# Interface substitutions in a minibinder against AbiGI

## The starting design and its site

The starting design is a 75-residue, three-helix minibinder that lies across a mostly helical surface of the abortive infection protein AbiGI from Bacillota. Every structure and outcome described here is computed rather than measured.

Target sequence: MLDMILARKLVIHMKSIEQLVDPSGVILTRDAEESGISKYALYAFLEKNSFEKVGQGIYVSPTAWADELYILSLRCPKGVISHDEALYHYGLIDREPLQRTITVYTGYSTSRLTRGGIKVFTVKKELLGLGKIVVSTSFGHNIPMYDMDRTICDLIRNRSRFEIQDYQMALQSYIRNKNKDLNKLMGYAKAFHVDAKVREYMEVML

Starting binder sequence: SLLEELGLDPETATPEEIEAAMMRFAARVGLYLARSAFEDAADEYGDEDGEGYSDEDVEQLARRFSREYIEELLQ

Helix 2 of the binder supplies most of the interface. Its Phe25, Val29, Tyr32 and Leu33 cover a patch that includes target Leu10, Met14, Tyr40, Tyr43, Ala44 and Leu46. Binder Arg28 forms a salt bridge with target Glu47, while binder Glu39 and Asp40 pair with target Lys53. Helix 3 gathers around target Tyr40, and helix 1 rests against target Leu10, Val11 and Lys48.

Each variant is compared with the reference, the best design so far, which is initially the starting design. All substitutions are in the binder.

## Helix 3 and the middle of helix 2

Changing leucine 73 to tyrosine is predicted to be very harmful. Leu73 makes a backbone hydrogen bond to target Lys9, whereas the variant cannot be placed reliably on the target. Tyrosine offers the same backbone, so the likely difficulty is accommodating its larger ring.

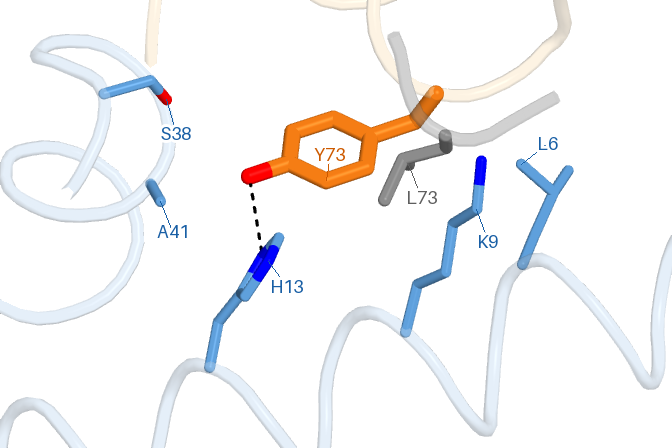
Leucine 73 to tyrosine, with the old side chain in gray, the new one in orange and target residues, including Leu6, Lys9 and Ser38, in blue. Here and below, any dashes link polar atoms that lie close in one sampled model; only those that persist from model to model count as bonds in the text.

The variant with glutamate 72 to asparagine is far inferior by the score. Glu72 hydrogen-bonds to target Ser38, and with Asn72 the binding geometry becomes uncertain. A shorter, neutral side chain may be unable to maintain that bond.

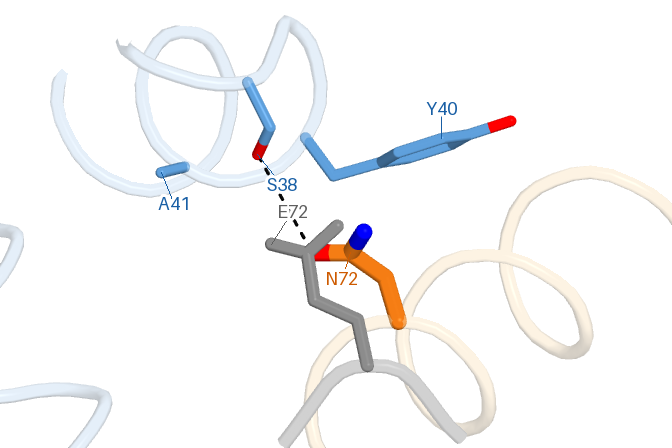
Glutamate 72 to asparagine, beside target Ser38, Tyr40 and Ala41.

Serine 36 to alanine is predicted to be helpful, and this variant becomes the reference. Ser36 hydrogen-bonds to target Lys53 and Tyr59, while Ala36 only grazes these residues and target Tyr43. Binder Tyr32, however, gains packing against target Tyr59. A small nonpolar residue that favors a helix may seat this segment well enough to outweigh the lost hydrogen bonds.

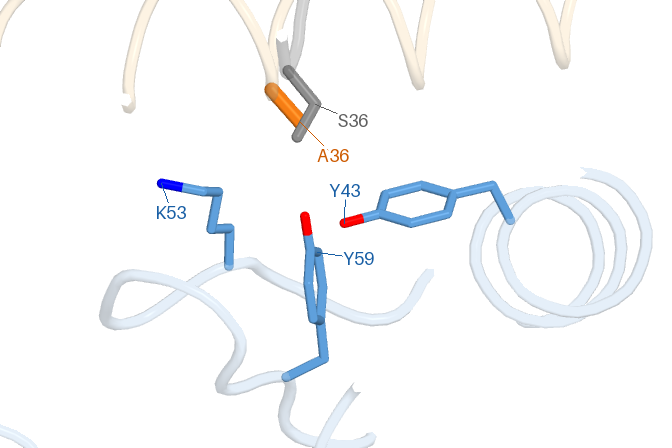
Serine 36 to alanine, facing target Tyr43, Lys53 and Tyr59.

Glutamine 60 to arginine leaves the score essentially unchanged and is not kept. Neither side chain holds a steady contact with the target, which fits the neutral result. New packing elsewhere, of binder Asp43 on target Arg112 and binder Leu74 on target Leu2, brings no evident benefit.

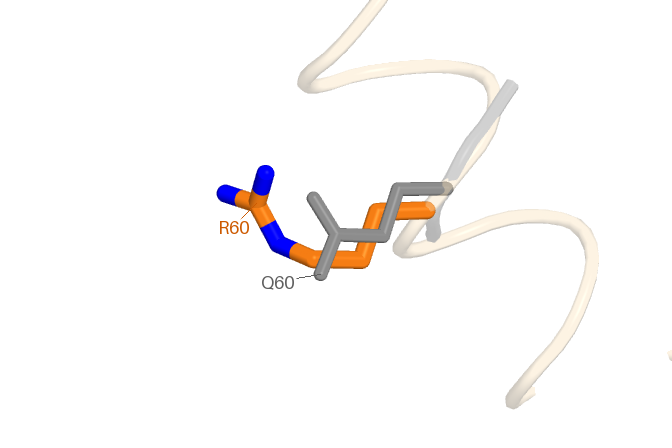
Glutamine 60 to arginine, with no target residue near enough to be drawn.

With alanine 36 to lysine, the design is far inferior by the score. The light contacts of Ala36 give way to a complex with no dependable arrangement. Lysine is probably too long for this space, and its charge may be repelled by target Lys53.

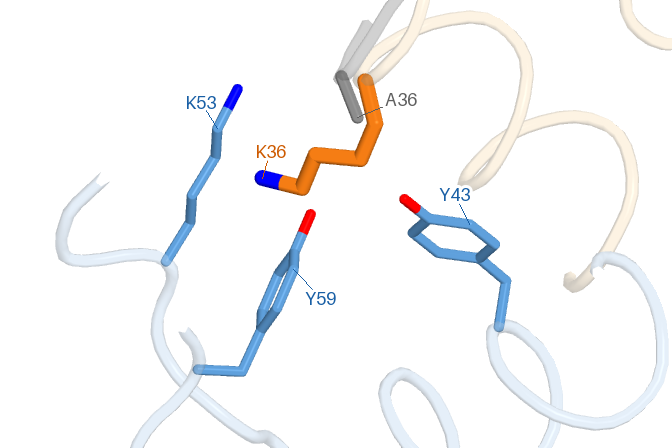
Alanine 36 to lysine, with target Tyr43, Lys53 and Tyr59.

## The loop after helix 2

Glycine 46 to aspartate is predicted to be harmless but offers no gain, so the reference stands. Gly46 has no lasting target contact, and Asp46 merely brushes target Ser111, Arg112 and Arg115. An acid suits these arginines in principle, but the contact is probably too slight to matter.

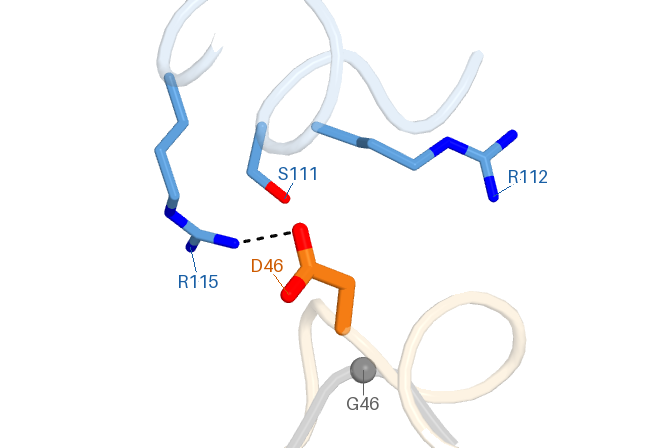
Glycine 46 to aspartate, near target Ser111, Arg112 and Arg115.

Aspartate 47 to leucine is superior by the score and joins Ala36 in the reference. Asp47 makes no steady target contact, and Leu47 only skims target Arg115. Elsewhere, binder Asp43 gains packing on target Arg112 and binder Gln75 a backbone hydrogen bond to target Lys9, while binder Met22 loses its packing on target Leu10. These contacts do not clearly explain the gain, although a change in loop shape is possible.

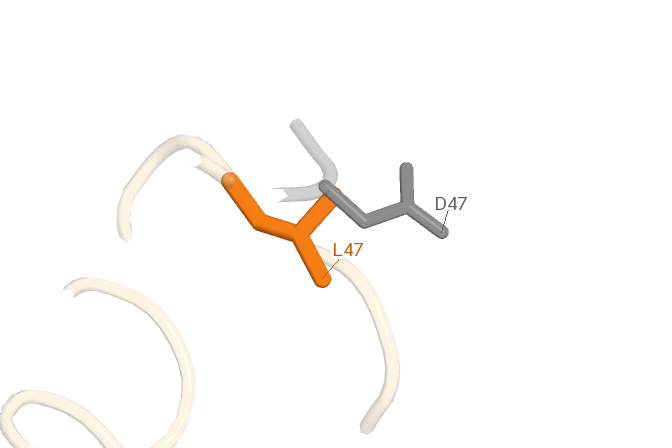
Aspartate 47 to leucine, with no target residue close enough to appear.

## The ends of helices 2 and 3

Leucine 73 to aspartate is predicted to be harmful and is discarded. Asp73 keeps the backbone hydrogen bond to target Lys9 and adds hydrogen bonds to target Ser38 and the backbone of target Ala41. However, binder Glu72 loses its contacts with target Ser38 and Tyr40, and binder Phe25 its packing on target Met14. The new acid appears to displace its neighbor, and partly burying a charge may add to the cost.

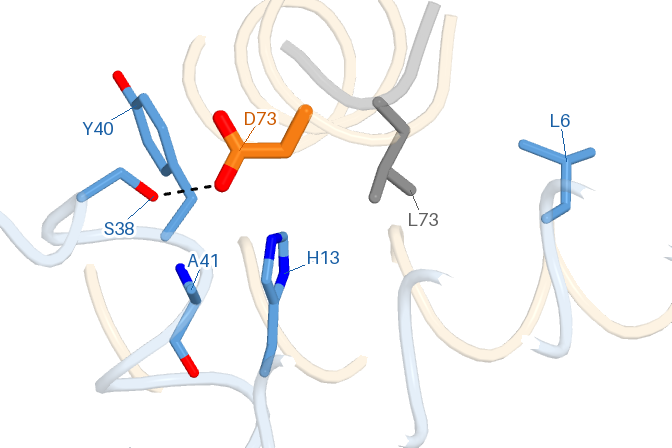
Leucine 73 to aspartate, among target Leu6, Ser38, Tyr40 and Ala41.

The score hardly moves with proline 15 to threonine, which is not adopted. Pro15 lies just within reach of target Asp3, and Thr15 packs against it, while binder Met22 regains target Leu10. Extra contact at this edge seems to count for little.

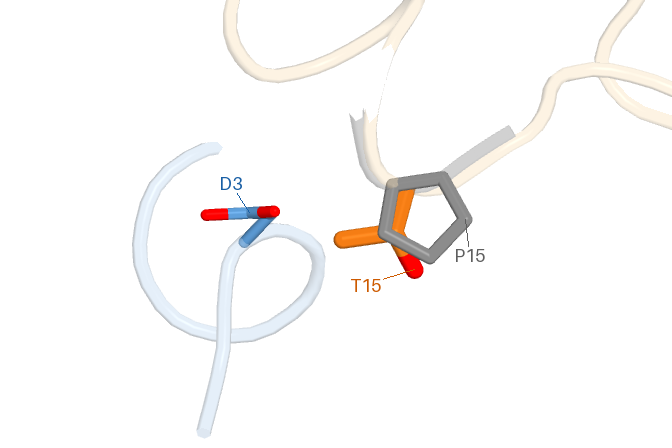
Proline 15 to threonine, next to target Asp3.

## The length of helix 2 and the tip of helix 3

Tyrosine 32 to methionine is superior by the score, and the reference now carries Met32, Ala36 and Leu47. Met32 preserves the packing on target Tyr43, Leu46, Glu47 and Tyr59 but gives up a hydrogen bond to the backbone of target Phe51. Binder Asp43 also gains a salt bridge with target Arg112, and binder Met22 packs on target Leu10. The flexible methionine may fit this largely hydrophobic site more easily than a rigid ring.

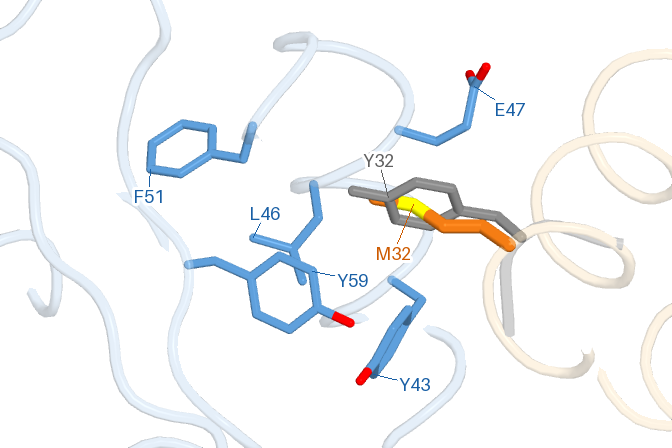
Tyrosine 32 to methionine, among target Tyr43, Leu46, Glu47, Phe51 and Tyr59.

Aspartate 43 to glutamate is predicted to be neutral, and Asp43 stays. Glu43 still lies against target Arg112, but the salt bridge to that arginine passes to binder Asp49. One acid plausibly compensates for the other.

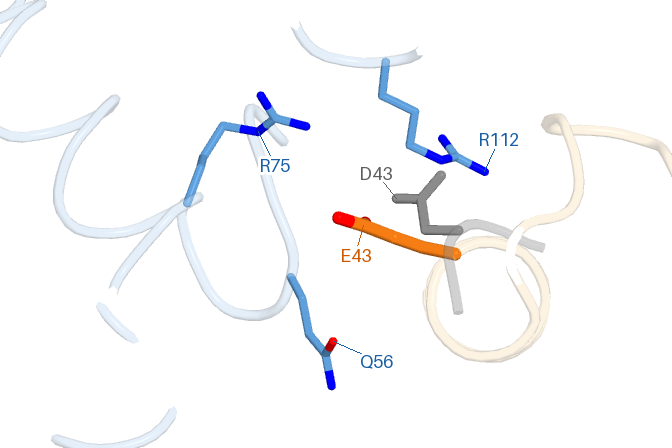
Aspartate 43 to glutamate, with target Gln56, Arg75 and Arg112.

Changing valine 29 to glutamine is predicted to be strongly harmful. Val29 nestles against target Tyr43 and Ala44, whereas the variant has no well-defined position on the target. A longer, polar side chain probably fits poorly at this close, nonpolar center of the interface.

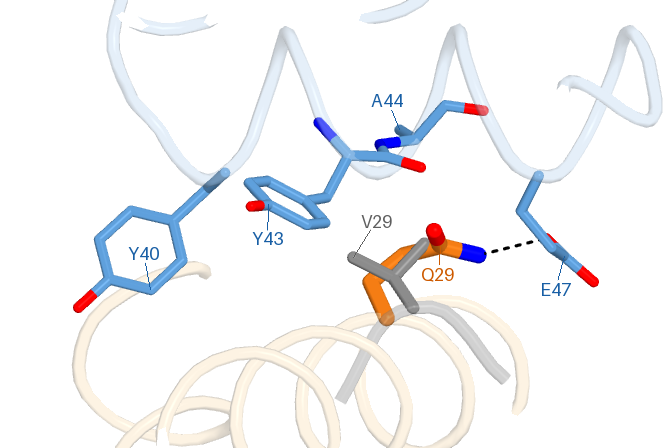
Valine 29 to glutamine, opposite target Tyr40, Tyr43, Ala44 and Glu47.

Proline 15 to histidine is about level with the reference by the score and is not retained. His15 turns a faint contact with target Asp3 into a hydrogen bond, while binder Met22 loses its packing on target Leu10. As with threonine, closer contact here gives no net predicted benefit.

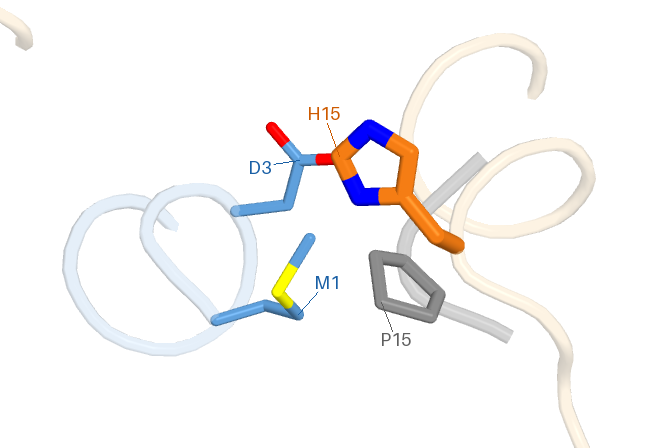
Proline 15 to histidine, near target Met1 and Asp3.

Leucine 33 to phenylalanine is predicted to be harmless, though not enough of a gain to change the reference. Leu33 contacts target Lys39, Tyr40 and Tyr43, of which Phe33 keeps only Tyr43. Among other shifts, binder Phe65 picks up target Lys39 and Tyr43, suggesting that the packing redistributes around the ring.

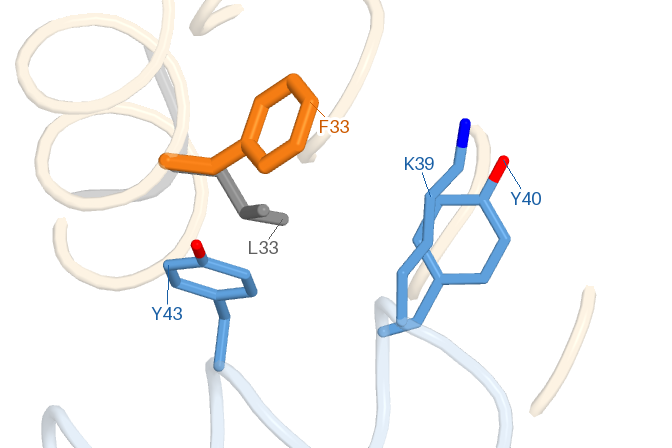
Leucine 33 to phenylalanine, against target Lys39, Tyr40 and Tyr43.

Alanine 36 to arginine makes the design far inferior by the score. In the current reference, Ala36 packs against target Tyr43 and Lys53, but no trustworthy complex emerges with Arg36. As with lysine, length and positive charge are plausible causes.

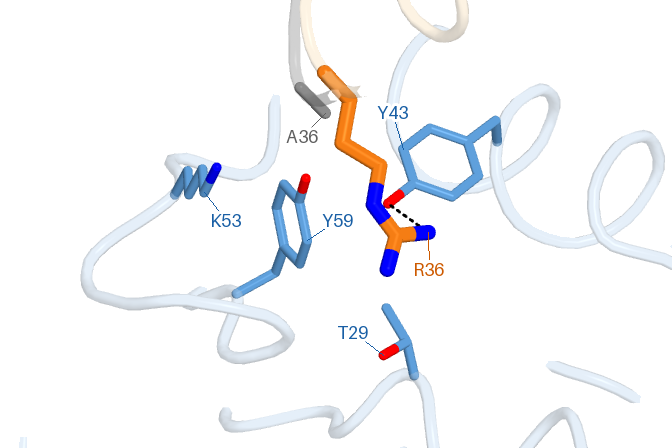
Alanine 36 to arginine, with target Thr29, Tyr43, Lys53 and Tyr59.

Little change in the score follows from leucine 74 to phenylalanine, so Leu74 remains. Leucine touches target Leu2 and Leu6, whereas phenylalanine retains only Leu6, and binder Met22 loses target Leu10. This helix end seems to accept either hydrophobic residue.

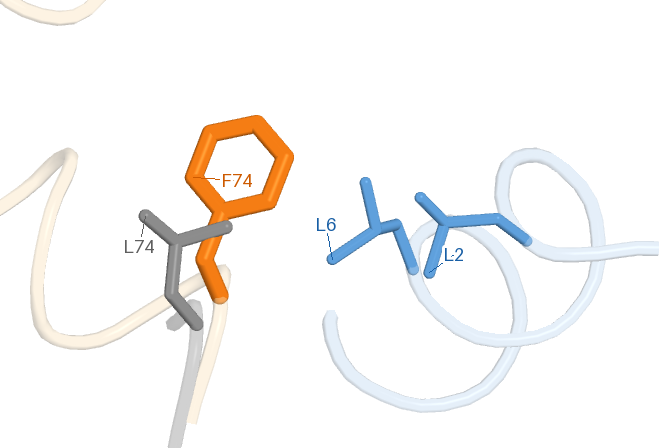
Leucine 74 to phenylalanine, beside target Leu2 and Leu6.

Alanine 36 to tryptophan is predicted to be very harmful and is rejected. Trp36 keeps alanine's packing partners, adds target Leu46 and Tyr59, and makes a backbone hydrogen bond to target Lys53. In exchange, binder Met32 loses target Tyr59 and binder Leu33 loses target Lys39, as if crowded aside. Because tryptophan is uncharged, bulk is the simplest explanation shared with lysine and arginine.

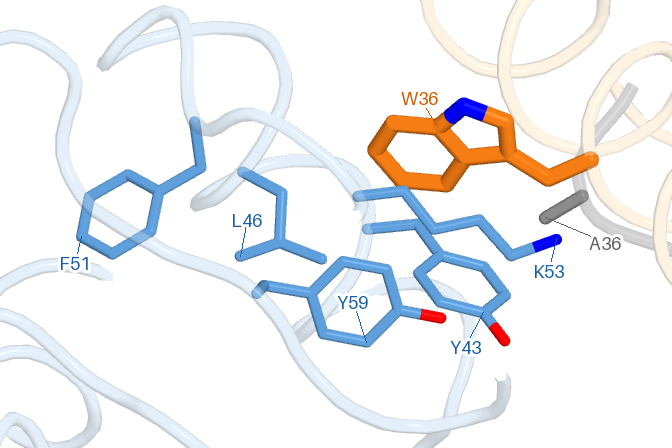
Alanine 36 to tryptophan, among target Tyr43, Leu46, Phe51, Lys53 and Tyr59.

## The interface as a whole

The best design combines tyrosine 32 to methionine, serine 36 to alanine and aspartate 47 to leucine. It is far superior to the starting design by the score, and its interface is predicted with confidence.

Final binder sequence: SLLEELGLDPETATPEEIEAAMMRFAARVGLMLARAAFEDAADEYGLEDGEGYSDEDVEQLARRFSREYIEELLQ

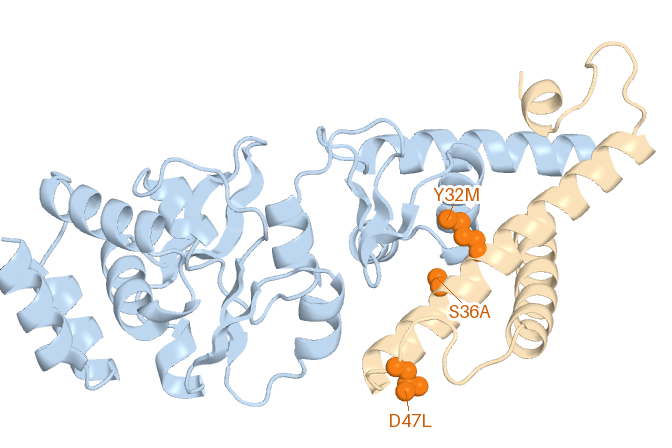
The final complex, with the target in pale blue, the binder in pale orange and the substituted side chains as orange spheres.

The predictions favor a nonpolar face on binder helix 2, made of Met22, Phe25, Val29, Met32, Leu33 and Ala36, running from target Leu6 and Leu10 across Tyr43 to Tyr59. Among the residues tested, they prefer compact valine at 29, flexible methionine at 32 and small alanine at 36, while positions 33 and 74 accept leucine or phenylalanine. Leucine is preferred to aspartate at loop position 47, for unclear reasons.

Complementary charges border this face in the model: binder Glu5 pairs with target Lys48, binder Arg28 with target Glu47, binder Glu39 and Asp40 with target Lys53, and binder Asp43 and Glu48 with target Arg112 and Arg115, respectively. On binder helix 3, Phe65, Glu68, Tyr69 and Glu72 surround target Tyr40, with Glu72 also reaching target Ser38 and Leu73 resting on target Leu6.

The predictions disfavor bulk at binder position 36, glutamine at 29, asparagine at 72, and tyrosine or aspartate at 73. Across these variants, they favor side chains that fit the available space over those that simply add hydrogen bonds or contacts.